Our starting design was an 87-residue minibinder, resting three of its helices against a 4Fe-4S Wbl-type domain-containing protein from Rhodococcus.

The target: MSSVVPPPTVLACAIDPQSWDLDEGSYHAGLDARAECFRCLRLAECRRELSAMVDAGTPPRSMVWAGVAFSHRGRPLTSDAALRSYYRRVDGQRGSRRGSAA

The starting binder: LRERLKRIMERLKENIKFMLGAIVEYAKAKGIKIKLSKEDIRIYLENPPNKAEFKRYAKMMSESTFKLMLKQFKLDKKNLKIVKKLL

Predicted structure:
């Protein structure tokens, strides 16, 4: 019946996985998620896991992993323009009217 | 308590080594000049060569990712000093 719980070892990505998901998050949430990865004491471990995934041909998809954003096809988004463009596409697909008439 | 602080210290050291390697490789690939302290240079030179791994990771970074990593690298060095004082 002890109710005293030590502080949990809780990863920010476990608390708010939406921010690490490129299909559910926003550009600004993704920036924060990348920063949280660099704050995380498990960063070096996650980086090693990322290397293993890439070597196996099964990269992350539509997520931030070890501070790197990956598209739905598992390709790292290696420029800020690509990142912003990807998030704009996701916003449009989420039922936003693309109402700009030509 | 002390075991927890020692674990935090070792993980900070590991993260600092990784970030330093990635920062150096990104800067080299982009032709960016970065200022490194004497201690940073020593750490980079004394670590086992993971150059291929650091180079691969650096190629996956965007400019904003690099800026975030550089900022956190500086903070982690400050935090390491604090943790060392507590031990």
């Amino acid at each position: 019946m002890s109710s005293v719980v030590p502080p949990p070892t809780v990863l920010a990505c476990a608390i708010d996985p939406q921010s690490w998901d490129l299909d559910e998050g926003s550009y600004h949430a993704g920036l924060d998620a990348r920063a949280e990865c660099f704050r995380c004491l498990r960063l070096a471990e996650c980086r090693r896991e990322l290397s293993a995934m890439v070597d196996a041909g099964t990269p992350p998809r539509s997520m931030v992993w070890a501070g790197v954003a990956f598209s739905h096809r598992g390709r790292p988004l290696t420029s800020d323009a690509a990142l912003r463009s990807y998030y704009r596409r996701v916003d449009g697909q989420r039922g936003s009217r693309r109402g700009s008439a030509a | 308590l002390r075991e927890r602080l020692k674990r935090i210290m070792e993980r900070l050291k590991e993260n600092i080594k990784f970030m330093l390697g990635a920062i150096v490789e990104y800067a080299k690939a982009k032709g960016i000049k970065i200022k490194l302290s004497k201690e940073d240079i020593r750490i980079y030179l004394e670590n086992p060569p993971n150059k291929a791994e650091f180079k691969r990771y650096a190629k996956m970074m965007s400019e904003s990712t690099f800026k975030l990593m550089l900022k956190q690298f500086k903070l982690d060095k400050k935090n390491l000093k604090i943790v060392k004082k507590l031990l």

Every structure and every effect on binding here came from a computational prediction, with nothing measured in a laboratory.

On the binder's first helix, Ile8, Arg11 and Leu12 gathered around target Leu41, Asn15 hydrogen-bonded to the target's backbone, and Phe18 lay against target Leu43 and Arg47. The third helix paired Glu53 and Arg56 with opposite charges and set Tyr57 and Met60 against target Val68. Along the fourth, Ser64 made hydrogen bonds, while Thr65, Leu68, Met69 and Gln72 surrounded target Phe38.

Each mutant was compared with the parent sequence, meaning the best binder up to that point.

## Mutant 1

We begin with two binder changes, Arg56→Asn and Met69→Arg. Arg56 had formed a salt bridge with target Asp55, and Met69 had touched target Phe38. Judged against the parent sequence, the pair conferred greatly diminished predicted binding. No reliable pose emerged. Losing a charge pair or putting a charge into hydrophobic packing could each have been responsible.

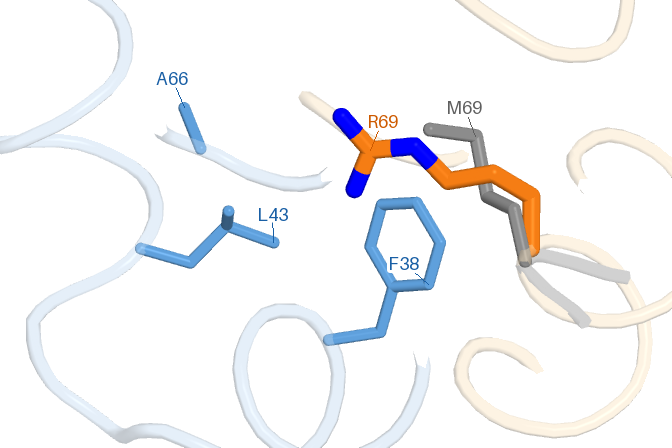
Met69→Arg, laid onto the parent's pose near target Phe38, Leu43 and Ala66, with the old side chain gray, the new one orange and target residues blue. Here and below, any dashes link polar atoms that lie close in one sampled model; the discussion ignores those that don't recur across predictions.

## Mutant 2

Next came Tyr57→Asp and Ser64→Tyr. Tyr57 had rested on target Arg47, Leu50 and Val68 and hydrogen-bonded to the backbone of target Ala66; Ser64 had bonded to target Arg34 and Asp80. Predicted affinity went sharply down, and the binder could not be placed with confidence. Perhaps aspartate was too small to replace the ring, or tyrosine too large to replace serine.

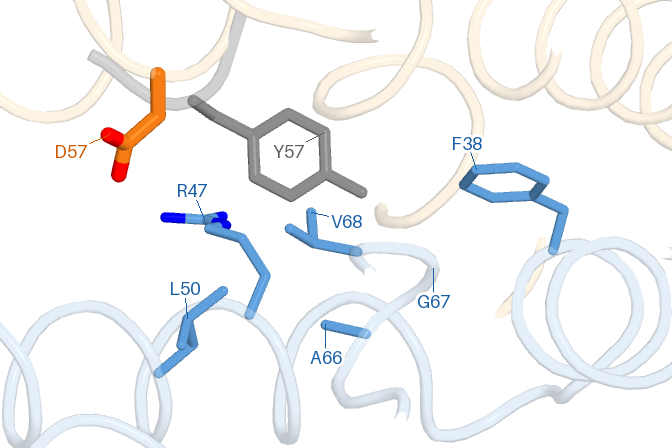
Tyr57→Asp, overlaid on the parent's pose beside target Arg47, Leu50, Ala66 and Val68.

## Mutant 3

Here the changes were Arg56→Lys, at the partner of target Asp55, and Glu63→His, at a position with no steady contact. Following these, the target was expected to be bound worse than by the parent sequence. Yet lysine kept the salt bridge, His63 stayed unengaged, and binder Ser62 gained a hydrogen bond to target Arg34. The contacts did not explain the loss.

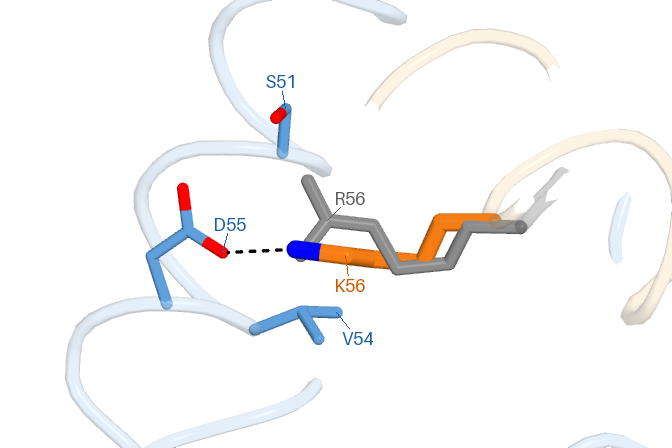
Arg56→Lys near target Ser51, Val54 and Asp55.

## Mutant 4

Leu12→Phe came with Glu53→Arg. Leu12 had touched target Leu41, and Glu53 had paired with target Arg47. This mutant's predicted affinity sank far below that of the parent sequence, with no dependable pose. Two facing arginines may have repelled each other, or the phenylalanine may have crowded its site.

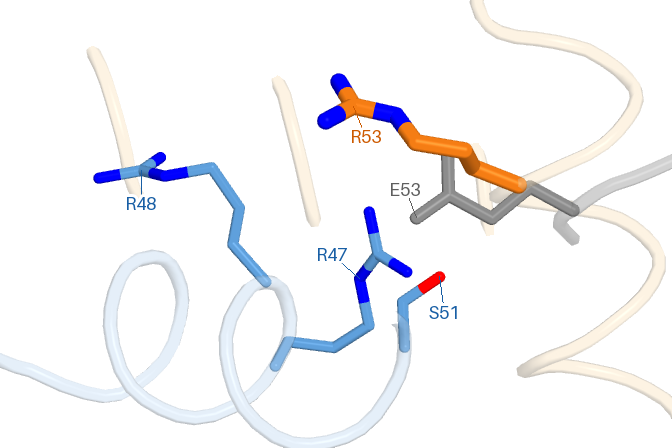
Glu53→Arg near target Arg47, Arg48 and Ser51.

## Mutant 5

Asp76→Trp altered a fourth-helix residue that had only grazed target Phe38. With this change, the modelled binder held the target more firmly. The tryptophan lay against target Phe38, Arg39 and Leu43, although binder Met19 lost touch with that leucine. The broad ring probably covered surface that a short, charged side chain could not. This became the parent sequence.

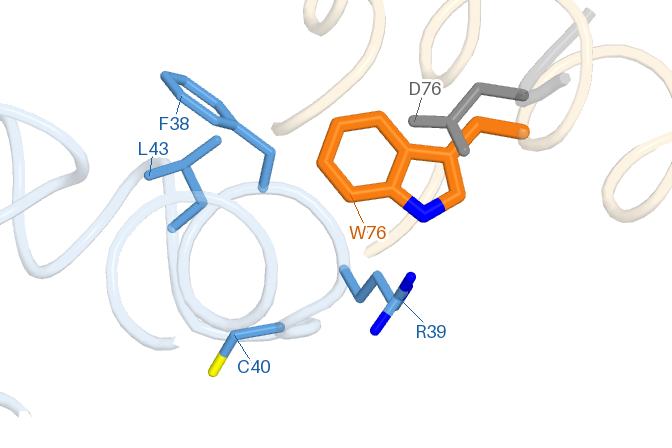
Asp76→Trp beside target Phe38, Arg39, Cys40 and Leu43.

## Mutant 6

Ser64→Phe replaced the hydroxyl that had bonded to target Arg34 and Asp80. Computed binding went steeply down, and no trustworthy pose was found. Phenylalanine's side chain could make neither hydrogen bond and, like the earlier tyrosine, was probably too bulky for this polar spot.

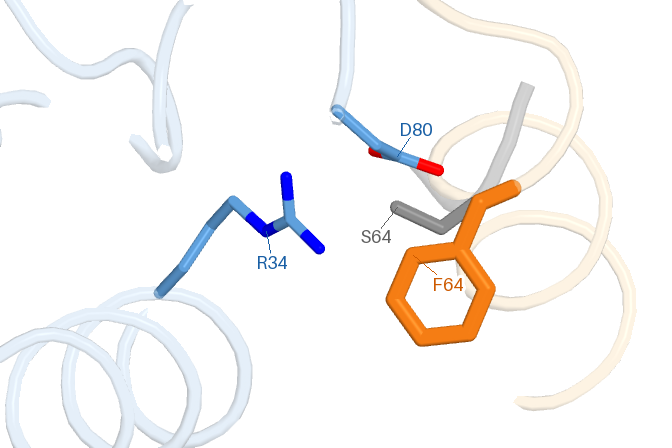
Ser64→Phe, laid onto the parent's pose beside target Arg34 and Asp80.

## Mutant 7

Leu1→Tyr changed the binder's first residue, which had made no lasting contact with the target. Compared with the parent sequence, it conferred much weaker predicted binding. The binder's placement became uncertain, and the contacts offered no explanation.

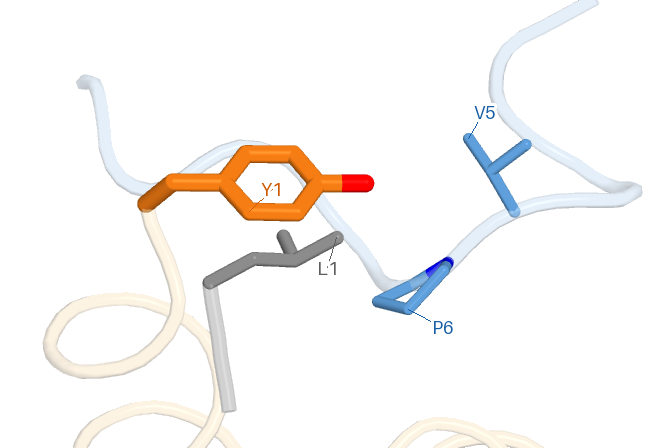
Leu1→Tyr with target Val5 and Pro6.

## Mutant 8

Asn15→Met replaced an amide that, in this parent, hydrogen-bonded to the backbone of target Cys40, Leu41 and Ala44. The affinity prediction came back far lower, without a reliable pose. Methionine had no comparable polar group, so the first helix probably lost an anchor.

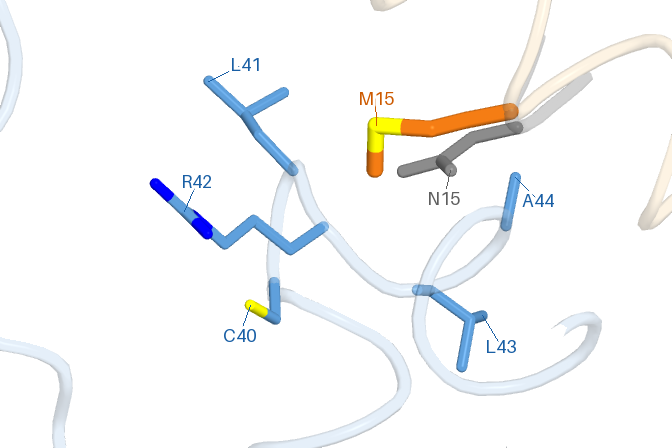
Asn15→Met, overlaid on the parent's pose near target Cys40, Leu41 and Ala44.

## Mutant 9

Leu12→Trp enlarged a side chain that had leaned on target Leu41. After this change, the target was predicted to be bound far worse than by the parent sequence. Trp12 still touched target Leu41, but binder Asn15 lost its bond to that residue's backbone, and binder Leu68 and Trp76 left target Ala35 and Phe38, respectively. The extra bulk may have nudged the binder out of position.

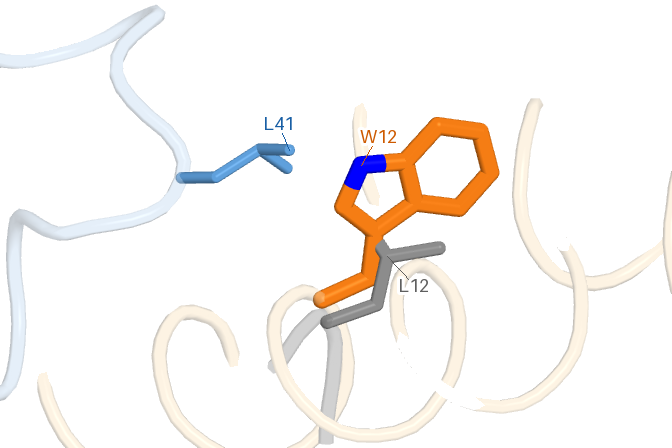
Leu12→Trp beside target Leu41.

## Mutant 10

Glu53→Asp kept the charge that had paired with target Arg47, on a side chain one carbon shorter. Modelled affinity fell far below that of the parent sequence, and the pose was unresolved. The salt bridge may have needed glutamate's reach as well as its charge.

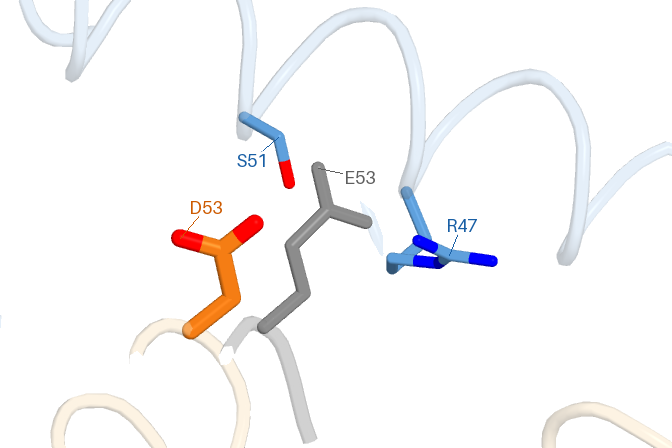
Glu53→Asp, laid onto the parent's pose near target Arg47 and Ser51.

## Mutant 11

Then came Arg4→Leu and Asn15→Tyr. Arg4 had no steady partner, while Asn15 had bonded to the target's backbone. With both changes, the binder was predicted to hold the target much less firmly, and it found no convincing placement. Given the methionine result, losing the amide was the likelier cause, although Arg4→Leu was not tested alone.

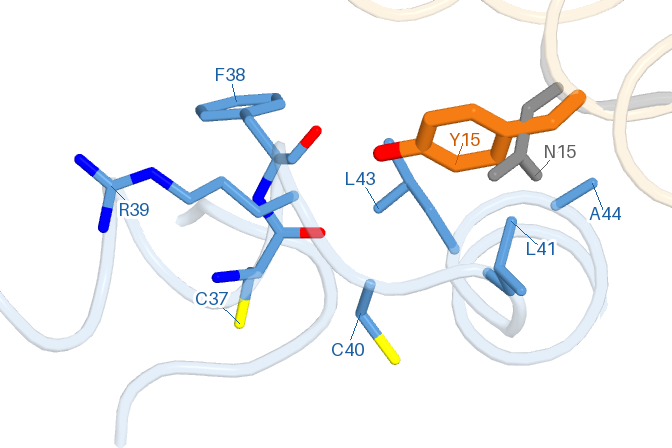
Asn15→Tyr, overlaid on the parent's pose among target Phe38, Cys40, Leu41 and Ala44.

## Mutant 12

Arg56→Glu reversed the charge of a residue that had touched target Val54 and paired with target Asp55. Predicted binding went down. The glutamate made no steady contact, plausibly because it was shorter and was repelled by the aspartate.

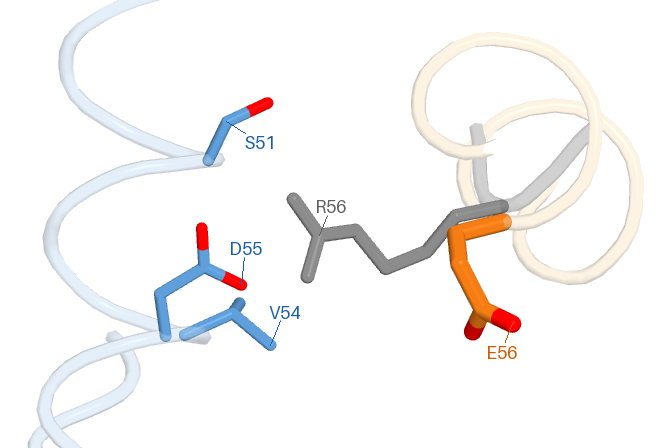
Arg56→Glu near target Ser51, Val54 and Asp55.

## Mutant 13

Met60→Gly and Met69→Val shortened two side chains, the first of which had lain against target Val68 and Pro76, and the second against target Phe38. Relative to the parent sequence, they conferred greatly reduced binding in the model. No dependable pose remained. Lost hydrophobic packing was a plausible cause, as was weakening of the helices by glycine or valine.

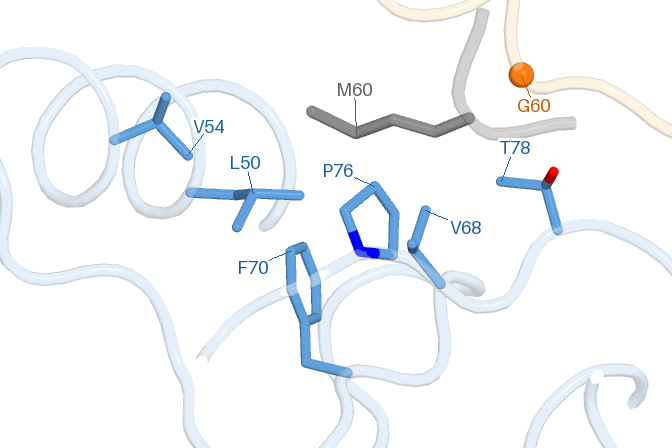
Met60→Gly near target Val68, Phe70 and Pro76.

## Mutant 14

Ser62→Pro came with Thr65→Ser. Ser62, in the loop before the fourth helix, had touched target Ser79 and hydrogen-bonded to target Asp80; Thr65 had bonded to target Arg34 and touched target Phe38. Predicted affinity went up.

Pro62 stayed against target Ser79 without the hydrogen bond, and Ser65 kept both interactions. Binder Met61 now met target Phe38 and Val68, and binder Asn15 settled against target Leu41. Proline may have stiffened the loop, or the smaller serine allowed a closer fit. Both changes were carried forward.

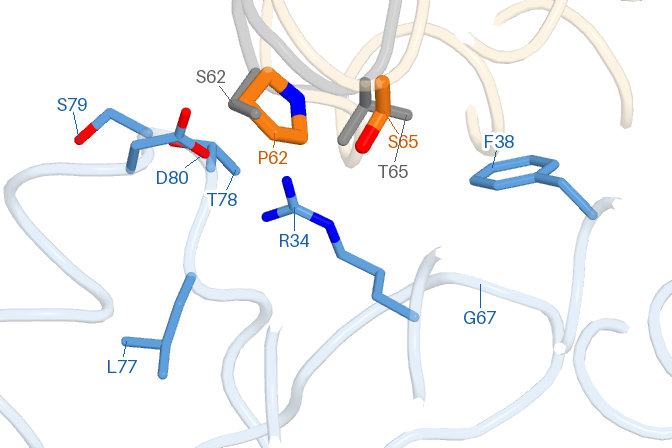
Ser62→Pro and Thr65→Ser near target Arg34, Phe38, Ser79 and Asp80.

## Mutant 15

Ser65→Tyr replaced the new serine, which had contacted target Arg34 and Phe38. Following this change, the target was expected to be bound far worse than by the parent sequence. Tyrosine kept both interactions and added packing against target Arg34, so the contacts alone did not account for the drop. Crowding was one possibility.

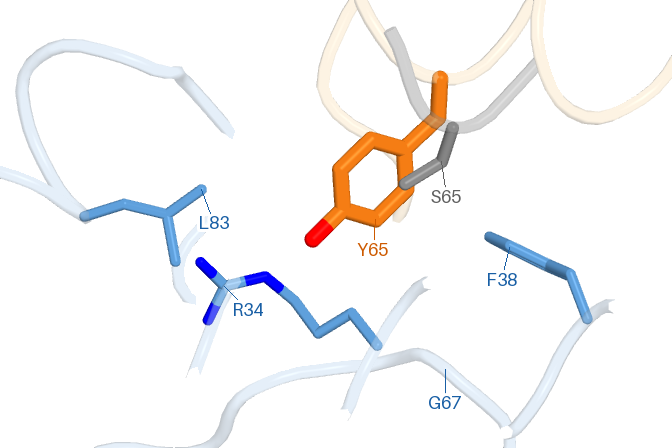
Ser65→Tyr among target Arg34, Phe38, Gly67 and Leu83.

## Mutant 16

Pro49→Glu altered a third-helix position with no steady target contact. This mutant's computed affinity rose above that of the parent sequence. Glu49 found no partner either. Elsewhere, binder Glu53 gained a hydrogen bond to target Ser51, binder Glu63 met the like-charged target Asp80, and binder Asn15 and Leu68 lost some packing. These mixed shifts gave no clear explanation, though removing proline may have adjusted the helix. The change was kept.

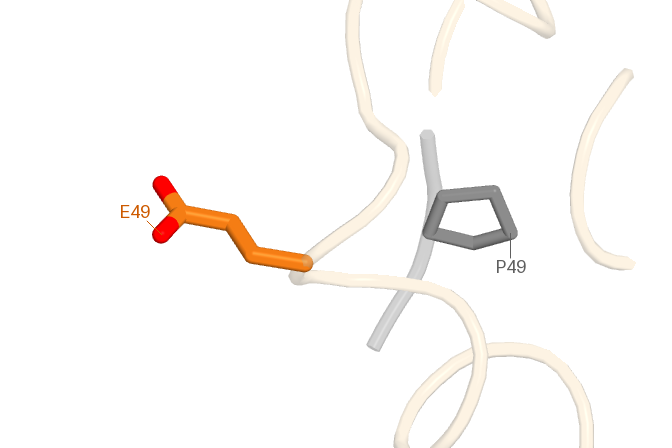
Pro49→Glu, with the old binder laid onto the new pose and no target residue near enough to draw.

## Mutant 17

Glu10→Lys came with Leu12→Val. Glu10 had made no steady contact, and Leu12 had rested on target Leu41. With this pair, the binder held the target more firmly in the prediction. Lys10 remained unengaged and Val12 only brushed target Leu41. Binder Trp76 traded its packing against target Phe38 and Leu43 for target Cys40 and Leu41, and hydrogen-bonded to the backbone of target Phe38. The smaller valine may have made room for that shift, though neither change was tested alone. Both were kept.

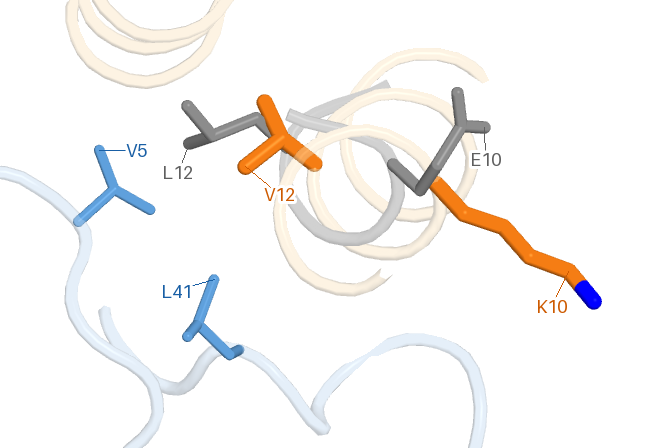
Leu12→Val and Glu10→Lys with target Val5 and Leu41.

## What the target wanted

Mutant 17 was the best design overall, with far better predicted binding than the start and a confidently modelled interface. It carried Glu10→Lys, Leu12→Val, Pro49→Glu, Ser62→Pro, Thr65→Ser and Asp76→Trp.

Its sequence: LRERLKRIMKRVKENIKFMLGAIVEYAKAKGIKIKLSKEDIRIYLENPENKAEFKRYAKMMPESSFKLMLKQFKLWKKNLKIVKKLL

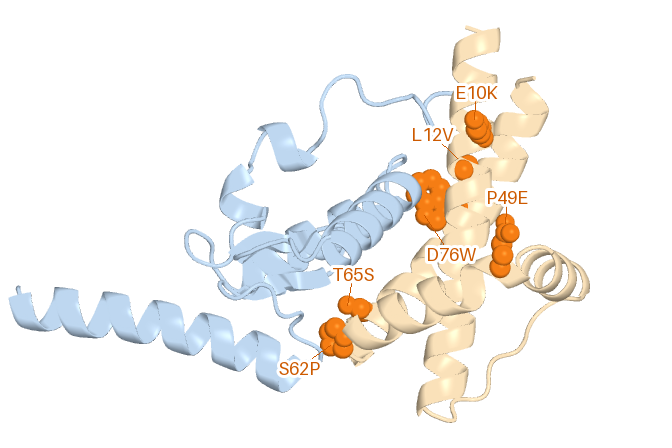
The final complex, with the target pale blue, the binder pale orange and the side chains that differ from the start as orange spheres.

The predictions favored broad, largely hydrophobic cover for the target's stretch from Phe38 to Leu43, supplied by binder Ile8, Phe18, Leu68, Met69, Gln72 and the added Trp76. Binder Tyr57 and Met60 covered a second patch around target Val68.

Around that packing, they favored precise polar partners: Asn15 for the target's backbone, a small Ser64 for target Arg34 and Asp80, a full-length Glu53 for target Arg47, and Arg56 for target Asp55. Binder Arg11 and Glu14 also paired with target Glu45 and Arg48, but were never varied. Glu49 was preferred for unclear reasons, while Pro62 with Ser65, and Lys10 with Val12, were supported only as pairs.

In the binder, the predictions argued against aromatic bulk at positions 12, 64 and 65, losing the amide at 15, shortening the acid at 53, reversing the charge at 56 and, without an evident reason, tyrosine at 1. They welcomed a large new ring only at 76, where the original side chain had scarcely reached the target.